# Designing a nanobody against a Rieske domain

How does a binder grip a surface where charge and grease lie side by side? This site, on a Rieske (2Fe-2S) domain protein from Chloroflexota, mixes flexible, positively charged arginines with leucine, valine and proline. Covering nonpolar groups is generally favorable, but pulling a charge out of water carries a cost.

Target: MGQWYAVAKTKDIRPGEVKHVELQGKEIGIYEVDGEYYAISDICSHEYARLSEGEFYPDEYLVECPLHGSQFDIRTGRPRSLPAVRPVPVYQIRVNGDDLEIYLD

Starting nanobody (VHH): QVQLVQSGGGLVQAGGSLRLSCAASVRVEDLFSMGWYRQAPGKQRELVADIYDDDEIYYADSGKGRFTISRDNAKNTVYLQMNRLKPEDTAVYYCHAMIEDPELIDAWGQGTQVTVSS

Predicted complex (target, then binder):
Amino acid sequence: MGQWYAVAKTKDIRPGEVKHVELQGKEIGIYEVDGEYYAISDICSHEYARLSEGEFYPDEYLVECPLHGSQFDIRTGRPRSLPAVRPVPVYQIRVNGDDLEIYLD
Amino acid sequence: QVQLVQSGGGLVQAGGSLRLSCAASVRVEDLFSMGWYRQAPGKQRELVADIYDDDEIYYADSGKGRFTISRDNAKNTVYLQMNRLKPEDTAVYYCHAMIEDPELIDAWGQGTQVTVSS
Repeated sequence: MGQWYAVAKTKDIRPGEVKHVELQGKEIGIYEVDGEYYAISDICSHEYARLSEGEFYPDEYLVECPLHGSQFDIRTGRPRSLPAVRPVPVYQIRVNGDDLEIYLD
Repeated sequence: QVQLVQSGGGLVQAGGSLRLSCAASVRVEDLFSMGWYRQAPGKQRELVADIYDDDEIYYADSGKGRFTISRDNAKNTVYLQMNRLKPEDTAVYYCHAMIEDPELIDAWGQGTQVTVSS
């Protein structure tokens, strides 16, 4: 049975920027679109690179890996363009008061 | 366009088993992957299992050891066998496929309710 962990405050997510957090050795990027939050692994599935350091396209729900340009859907963790073909892990995230919480098993 | 038609699901007692099926309108060999997601009330949709075109398989931790994904190419069908079901497995289960057309896109099945009573 897993638990919810507070990892950031809602105010810590600036418009158009992605919040990188570490939780139990996992690197996770947190995204906000129109009051909804999404959390996916910050490590590109093709080669090591932090997705949070790439371009974020909130209107399309996409983040672009800064190394080879693969775009990932932040809602599913799945790539939208080559060379990546495998998803990145997706995490459950919620707002609890002022906290953003991520669920881990 | 790819169509995914699901069958299976329903109500089952904790400890029981269900098998979900998903038939594709195209050859499953032509898809990058097929797999299963689930979405419980109040939660985001999460990956449960994937099977890739090279036959590699991924299982999420929540179902690892209890769930088995398989593919029957002759029937263009992927299956999810779910054993030792728990109330926490209650969710709508969605079949998923990854295809290139011309960019990488998702195809989704209609969703199947699985309810595990205690």

All structures and binding effects described here come from computation rather than experiment. Each mutant is compared with the template, the best design so far. At first this is the starting nanobody, which the modelling cannot place reliably on the target. Residues are numbered sequentially along each chain, not by an antibody scheme, and every replacement is in the binder.

## What do Ser33Lys and Glu56Gln do together?

They are predicted to impair binding. The pair adds a positive charge in CDR1 and removes a negative one in CDR2, which may suit an arginine-rich site poorly. Neither design docks reliably, so contacts cannot confirm this.

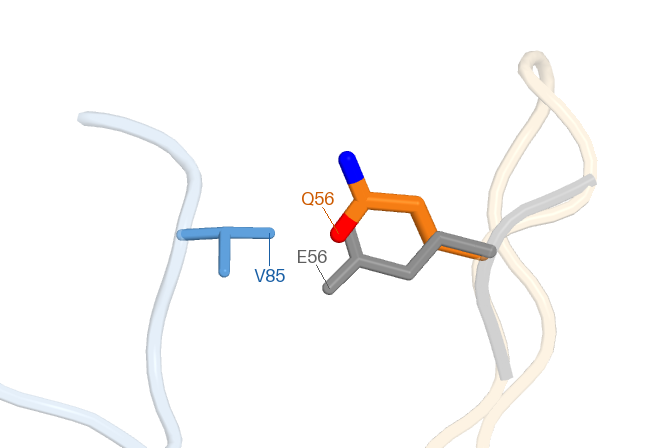
Glu56Gln near target Val85, with the old side chain gray, the new one orange and target residues blue. In every panel, a dashed line is a polar contact in that particular model; the text follows the consensus of the predictions, so the two can differ.

## How do Ser33Asn and Glu56Tyr compare?

Predicted affinity falls. Both new side chains are neutral and larger, and the acid at 56 is again lost. With no dependable binding position, the cause remains open.

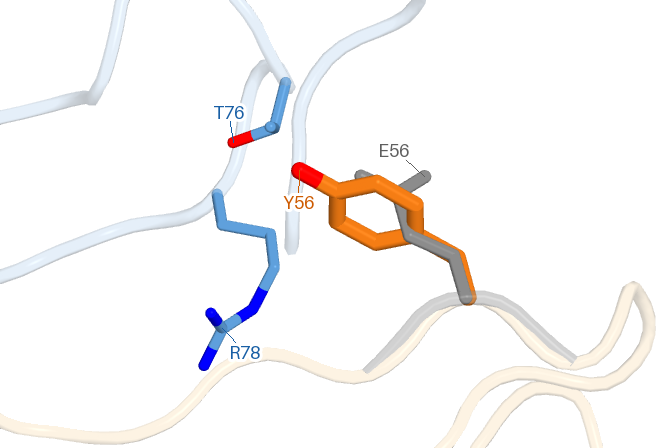
Glu56Tyr with target Thr76 and Arg78.

## What happens with Met98Asp?

This replacement is predicted to impair binding. It trades a flexible, nonpolar CDR3 side chain for a short acid. An acid could pair with arginine, but no trustworthy complex emerges.

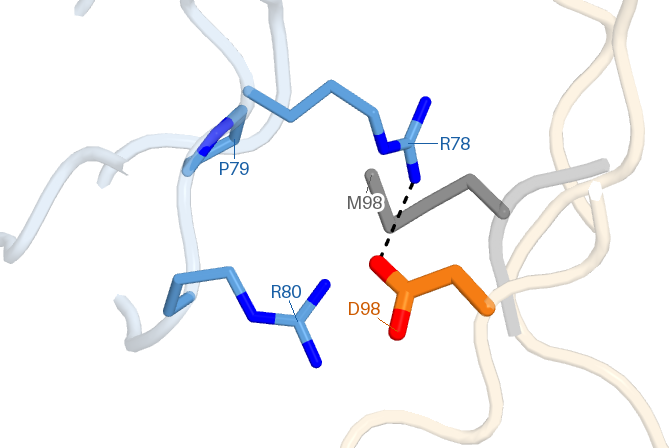
Met98Asp with target Arg78, Pro79 and Arg80.

## What about Tyr52Arg with Asp106Ala?

The mutant's predicted affinity falls. CDR2 gains a positive charge while CDR3 loses a negative one. Repulsion from the target's arginines is plausible, though the binder's placement stays uncertain.

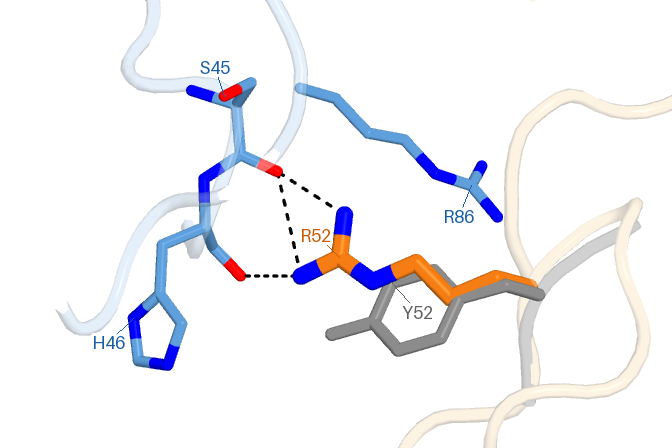
Tyr52Arg with target Ser45, His46 and Arg86.

## How does Asp106Tyr fare?

It is predicted to impair binding. An aromatic ring takes the place of the CDR3 acid without settling the binder anywhere. Both mutants at 106 lose this charge, hinting that it is useful.

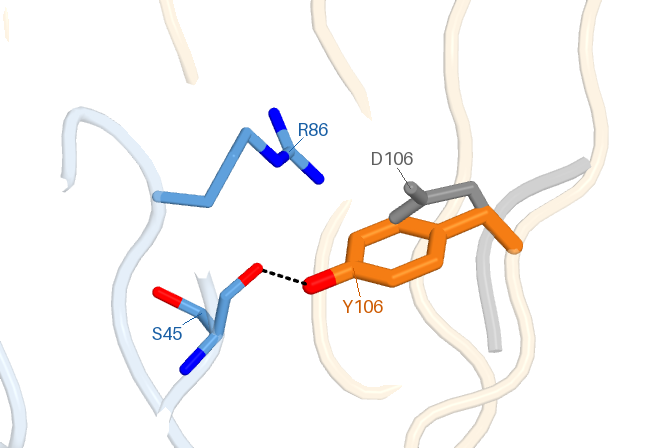
Asp106Tyr with target Ser45 and Arg86.

## What does Tyr52Pro do?

Predicted affinity falls. Proline removes the aromatic side chain and constrains the CDR2 backbone, but there are no reliable contacts to explain the result.

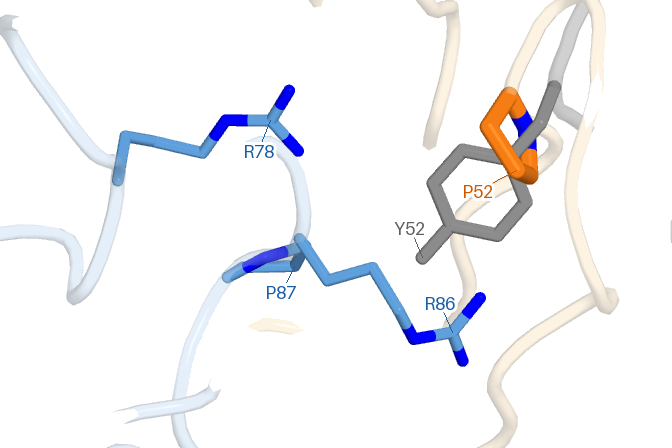
Tyr52Pro with target Arg78, Arg86 and Pro87.

## What follows from Leu104Phe?

Binding is predicted to improve, and this mutant becomes the template. The binder now takes up a well-defined position, with the new CDR3 ring against target Pro79, Arg80, Leu82 and Val85. A broad, rigid ring probably covers this largely nonpolar patch better than leucine can.

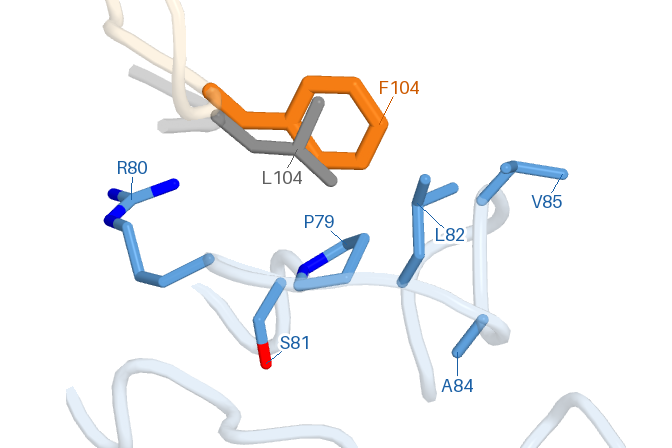
Leu104Phe with target Pro79, Arg80, Leu82 and Val85.

## How do Met98Asp and Glu100Leu act on this template?

Predicted affinity rises sharply, and both CDR3 replacements are carried forward. Where binder Met98 simply rested against target Arg78, Asp98 forms salt bridges to Arg78 and Arg80. Binder Glu100 only grazed target Leu82, whereas Leu100 nestles against it. Binder Glu103 also gains contact with target Ser81.

Each new side chain matches its neighbors' chemistry, but their shares of the gain cannot be separated. Met98Asp alone lowered predicted affinity in the starting design, so its value may depend on Phe104, Leu100 or both.

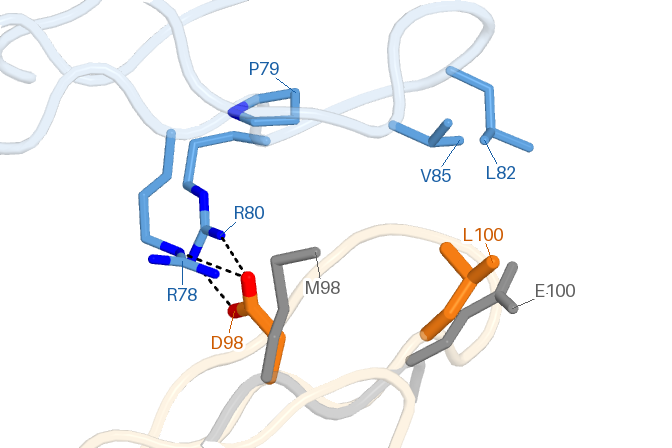
Met98Asp and Glu100Leu with target Arg78, Arg80 and Leu82.

## What is the effect of Asp98Tyr and Ile105Leu?

The pair is predicted to impair binding severely, and the binder loses its defined position. Tyrosine cannot reproduce Asp98's salt bridges to target Arg78 and Arg80, while binder Ile105 only brushed Arg80. The lost acid is the likelier cause, though it is not tested separately.

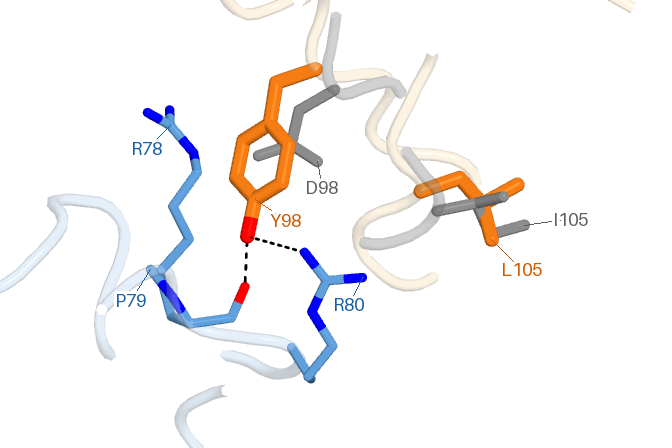
Asp98Tyr and Ile105Leu with target Arg78, Pro79 and Arg80.

## What do Phe32Glu and Glu56Arg bring?

Predicted affinity falls steeply, and docking becomes unreliable. In the template, CDR1's Phe32 lies against target Val85, and CDR2's Glu56 forms a salt bridge with target Arg86. The mutant offers a charge to the valine and a like charge to the arginine, and either could be damaging.

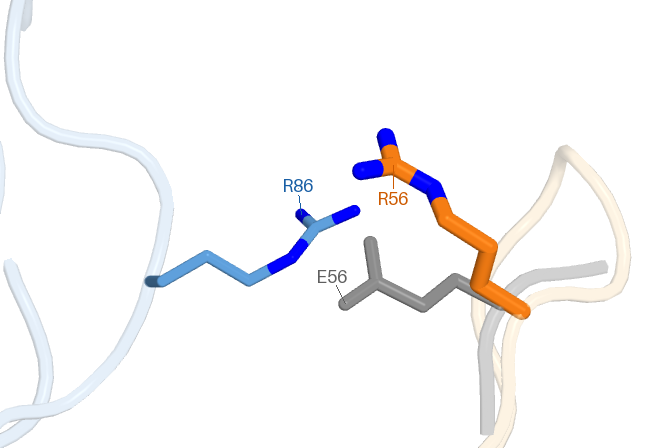
Glu56Arg with target Arg86.

## How does Phe32Asp behave alone?

It is predicted to impair binding greatly. Unlike the ring, which covered target Val85, aspartate makes no lasting target contact.

The interface also shifts. Binder Tyr52 and Leu100 gain contact with target Pro87 and Pro79 respectively, and binder His96 hydrogen-bonds to target Arg78. However, binder Asp98 loses its bridge to target Arg80, while binder Glu103 and Phe104 part from target Ser81 and Pro79. The ring at 32 may therefore help seat CDR3.

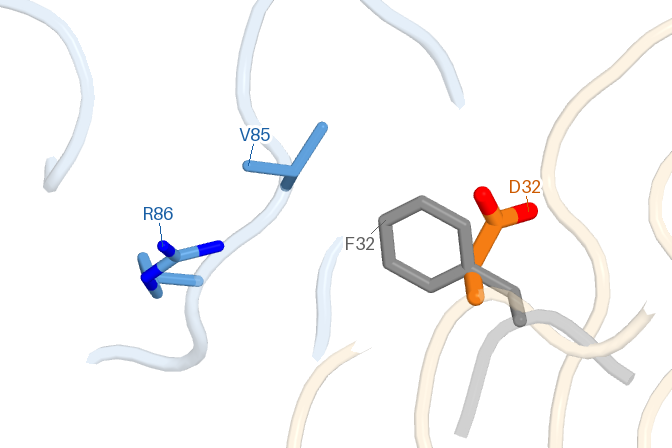
Phe32Asp with target Val85 and Arg86.

## And Phe32Trp?

Predicted affinity is essentially unchanged, so the template keeps Phe32. Tryptophan preserves the contact with target Val85 and adds a hydrogen bond to its backbone, while binder Tyr52 gains contact with target Pro87. These additions bring no clear benefit, suggesting that covering the valine is what counts.

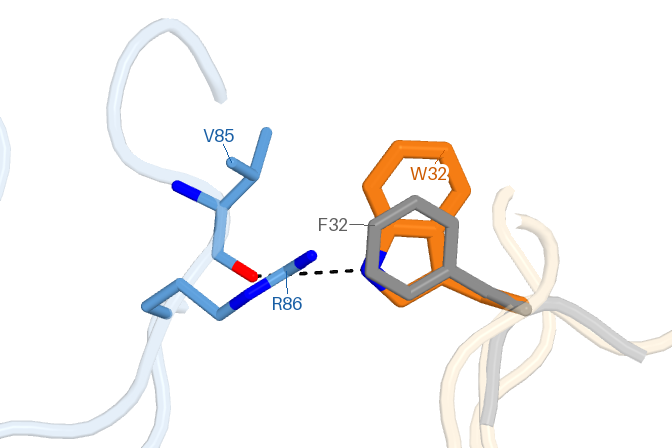
Phe32Trp with target Val85 and Arg86.

## What comes of Asp50Glu?

Predicted affinity falls a long way. Either acid at this CDR2 position forms a salt bridge with target Arg78, so the contacts do not explain the loss. Glutamate's extra methylene may be hard to accommodate.

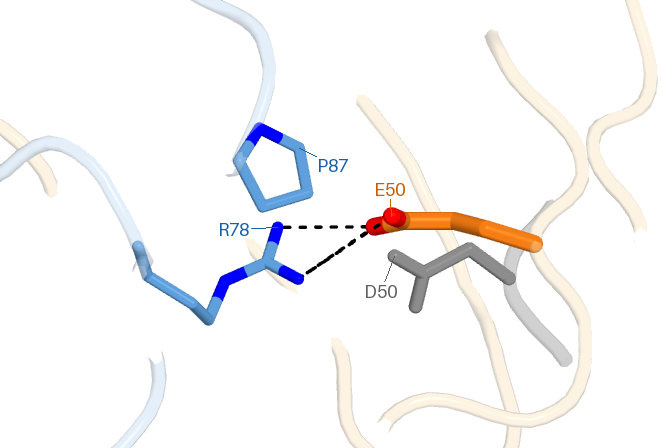
Asp50Glu with target Arg78 and Pro87.

## How do Ser33Leu and Leu100Ala fare?

They are predicted to impair binding badly, leaving no credible docked arrangement. Leucine cannot make binder Ser33's side-chain hydrogen bond to target Arg78, and alanine offers target Leu82 much less surface than Leu100 did. Either loss could be responsible.

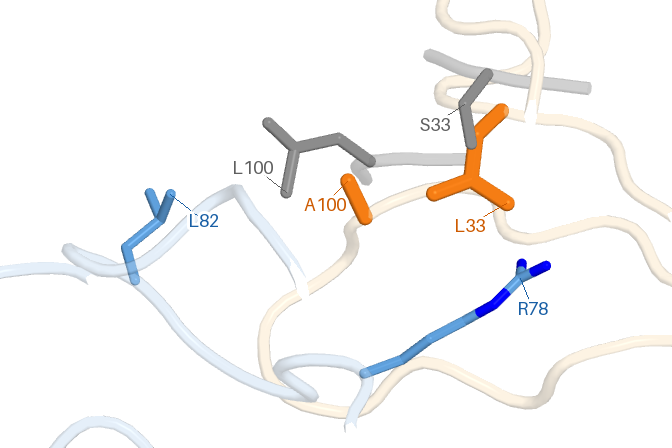
Ser33Leu and Leu100Ala with target Arg78 and Leu82.

## What happens with Tyr52Phe?

Predicted affinity falls markedly. Binder Tyr52 lies against target Arg86, but with phenylalanine the complex is no longer well defined. Only a hydroxyl is removed, so that group appears important, although no hydrogen bond is identified to explain why.

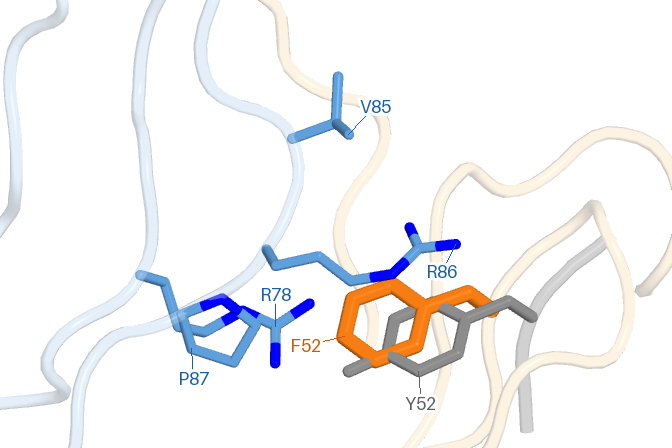
Tyr52Phe with target Arg78, Val85, Arg86 and Pro87.

## What does Phe104Leu do in this setting?

The reversal is predicted to impair binding greatly. Binder Phe104 contacts target Pro79, Arg80, Ser81, Leu82 and Val85, and its backbone hydrogen-bonds to that of Arg80. Leucine keeps only the packing against Pro79 and Arg80.

In the binder's framework, Tyr37 gains a hydrogen bond to the backbone of target Thr76, while Gln44 loses one to the backbone of the target's own Tyr37. The result supports the idea that the ring anchors CDR3.

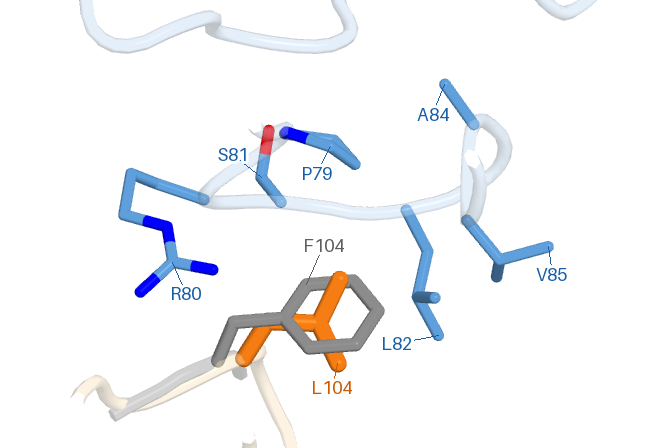
Phe104Leu with target Pro79, Arg80, Ser81, Leu82 and Val85.

## What is the effect of Pro102Gly?

It is predicted to improve binding and joins the template. Binder Pro102 only skimmed target Leu82, glycine makes no persistent contact, and binder Glu103 loses its contact with target Ser81. The contacts thus do not account for the gain. Glycine's flexibility may let CDR3 turn with less strain.

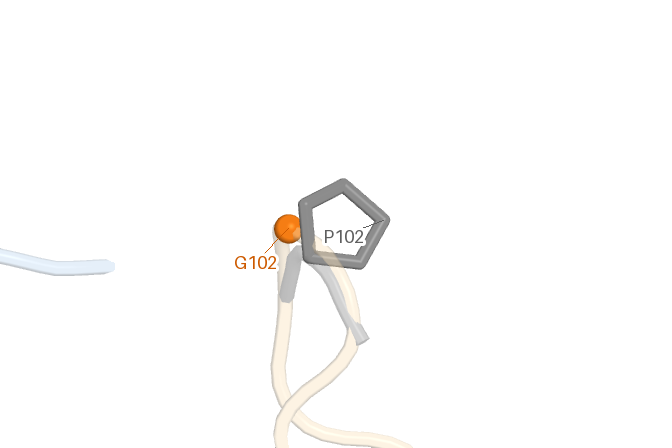
Pro102Gly, with no target residue near enough to be drawn.

## Which design comes out best?

The best carries Met98Asp, Glu100Leu, Pro102Gly and Leu104Phe, all in CDR3. Its predicted affinity is far above the starting design's, and its interface is modelled with confidence.

Final nanobody: QVQLVQSGGGLVQAGGSLRLSCAASVRVEDLFSMGWYRQAPGKQRELVADIYDDDEIYYADSGKGRFTISRDNAKNTVYLQMNRLKPEDTAVYYCHADILDGEFIDAWGQGTQVTVSS

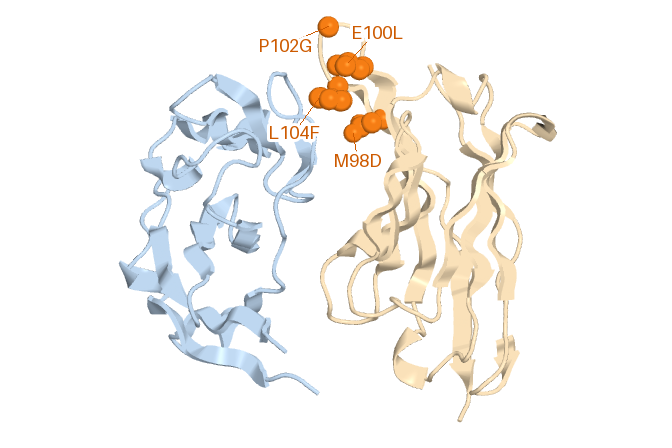
The final complex, with the target pale blue, the binder pale orange and the side chains that differ from the start as orange spheres.

## What does this target want from a binder?

The predictions favor acids facing the target's arginines. Binder Asp50 pairs with Arg78, Asp98 with Arg78 and Arg80, Asp106 with Arg80, and Asp54 and Glu56 with Arg86.

They also favor nonpolar cover beside those charges: binder Phe104 across the target patch from Pro79 to Val85, Leu100 against Leu82, and Phe32 or Trp32 against Val85. Tyrosine is preferred at binder position 52, against target Arg86, and glycine over proline at 102.

Binder His96, Tyr37, Trp108 and Gln44 extend the modelled interface to target Arg78, Thr76 and the backbone around Tyr37 and Ile93, though none is varied here.

The predictions argue against an acid at binder position 32, leucine at 104 and, on evidence from paired replacements, added positive charge or loss of Asp98. Even conservative replacements deserve caution, since Asp50Glu and Tyr52Phe each sharply lower predicted affinity.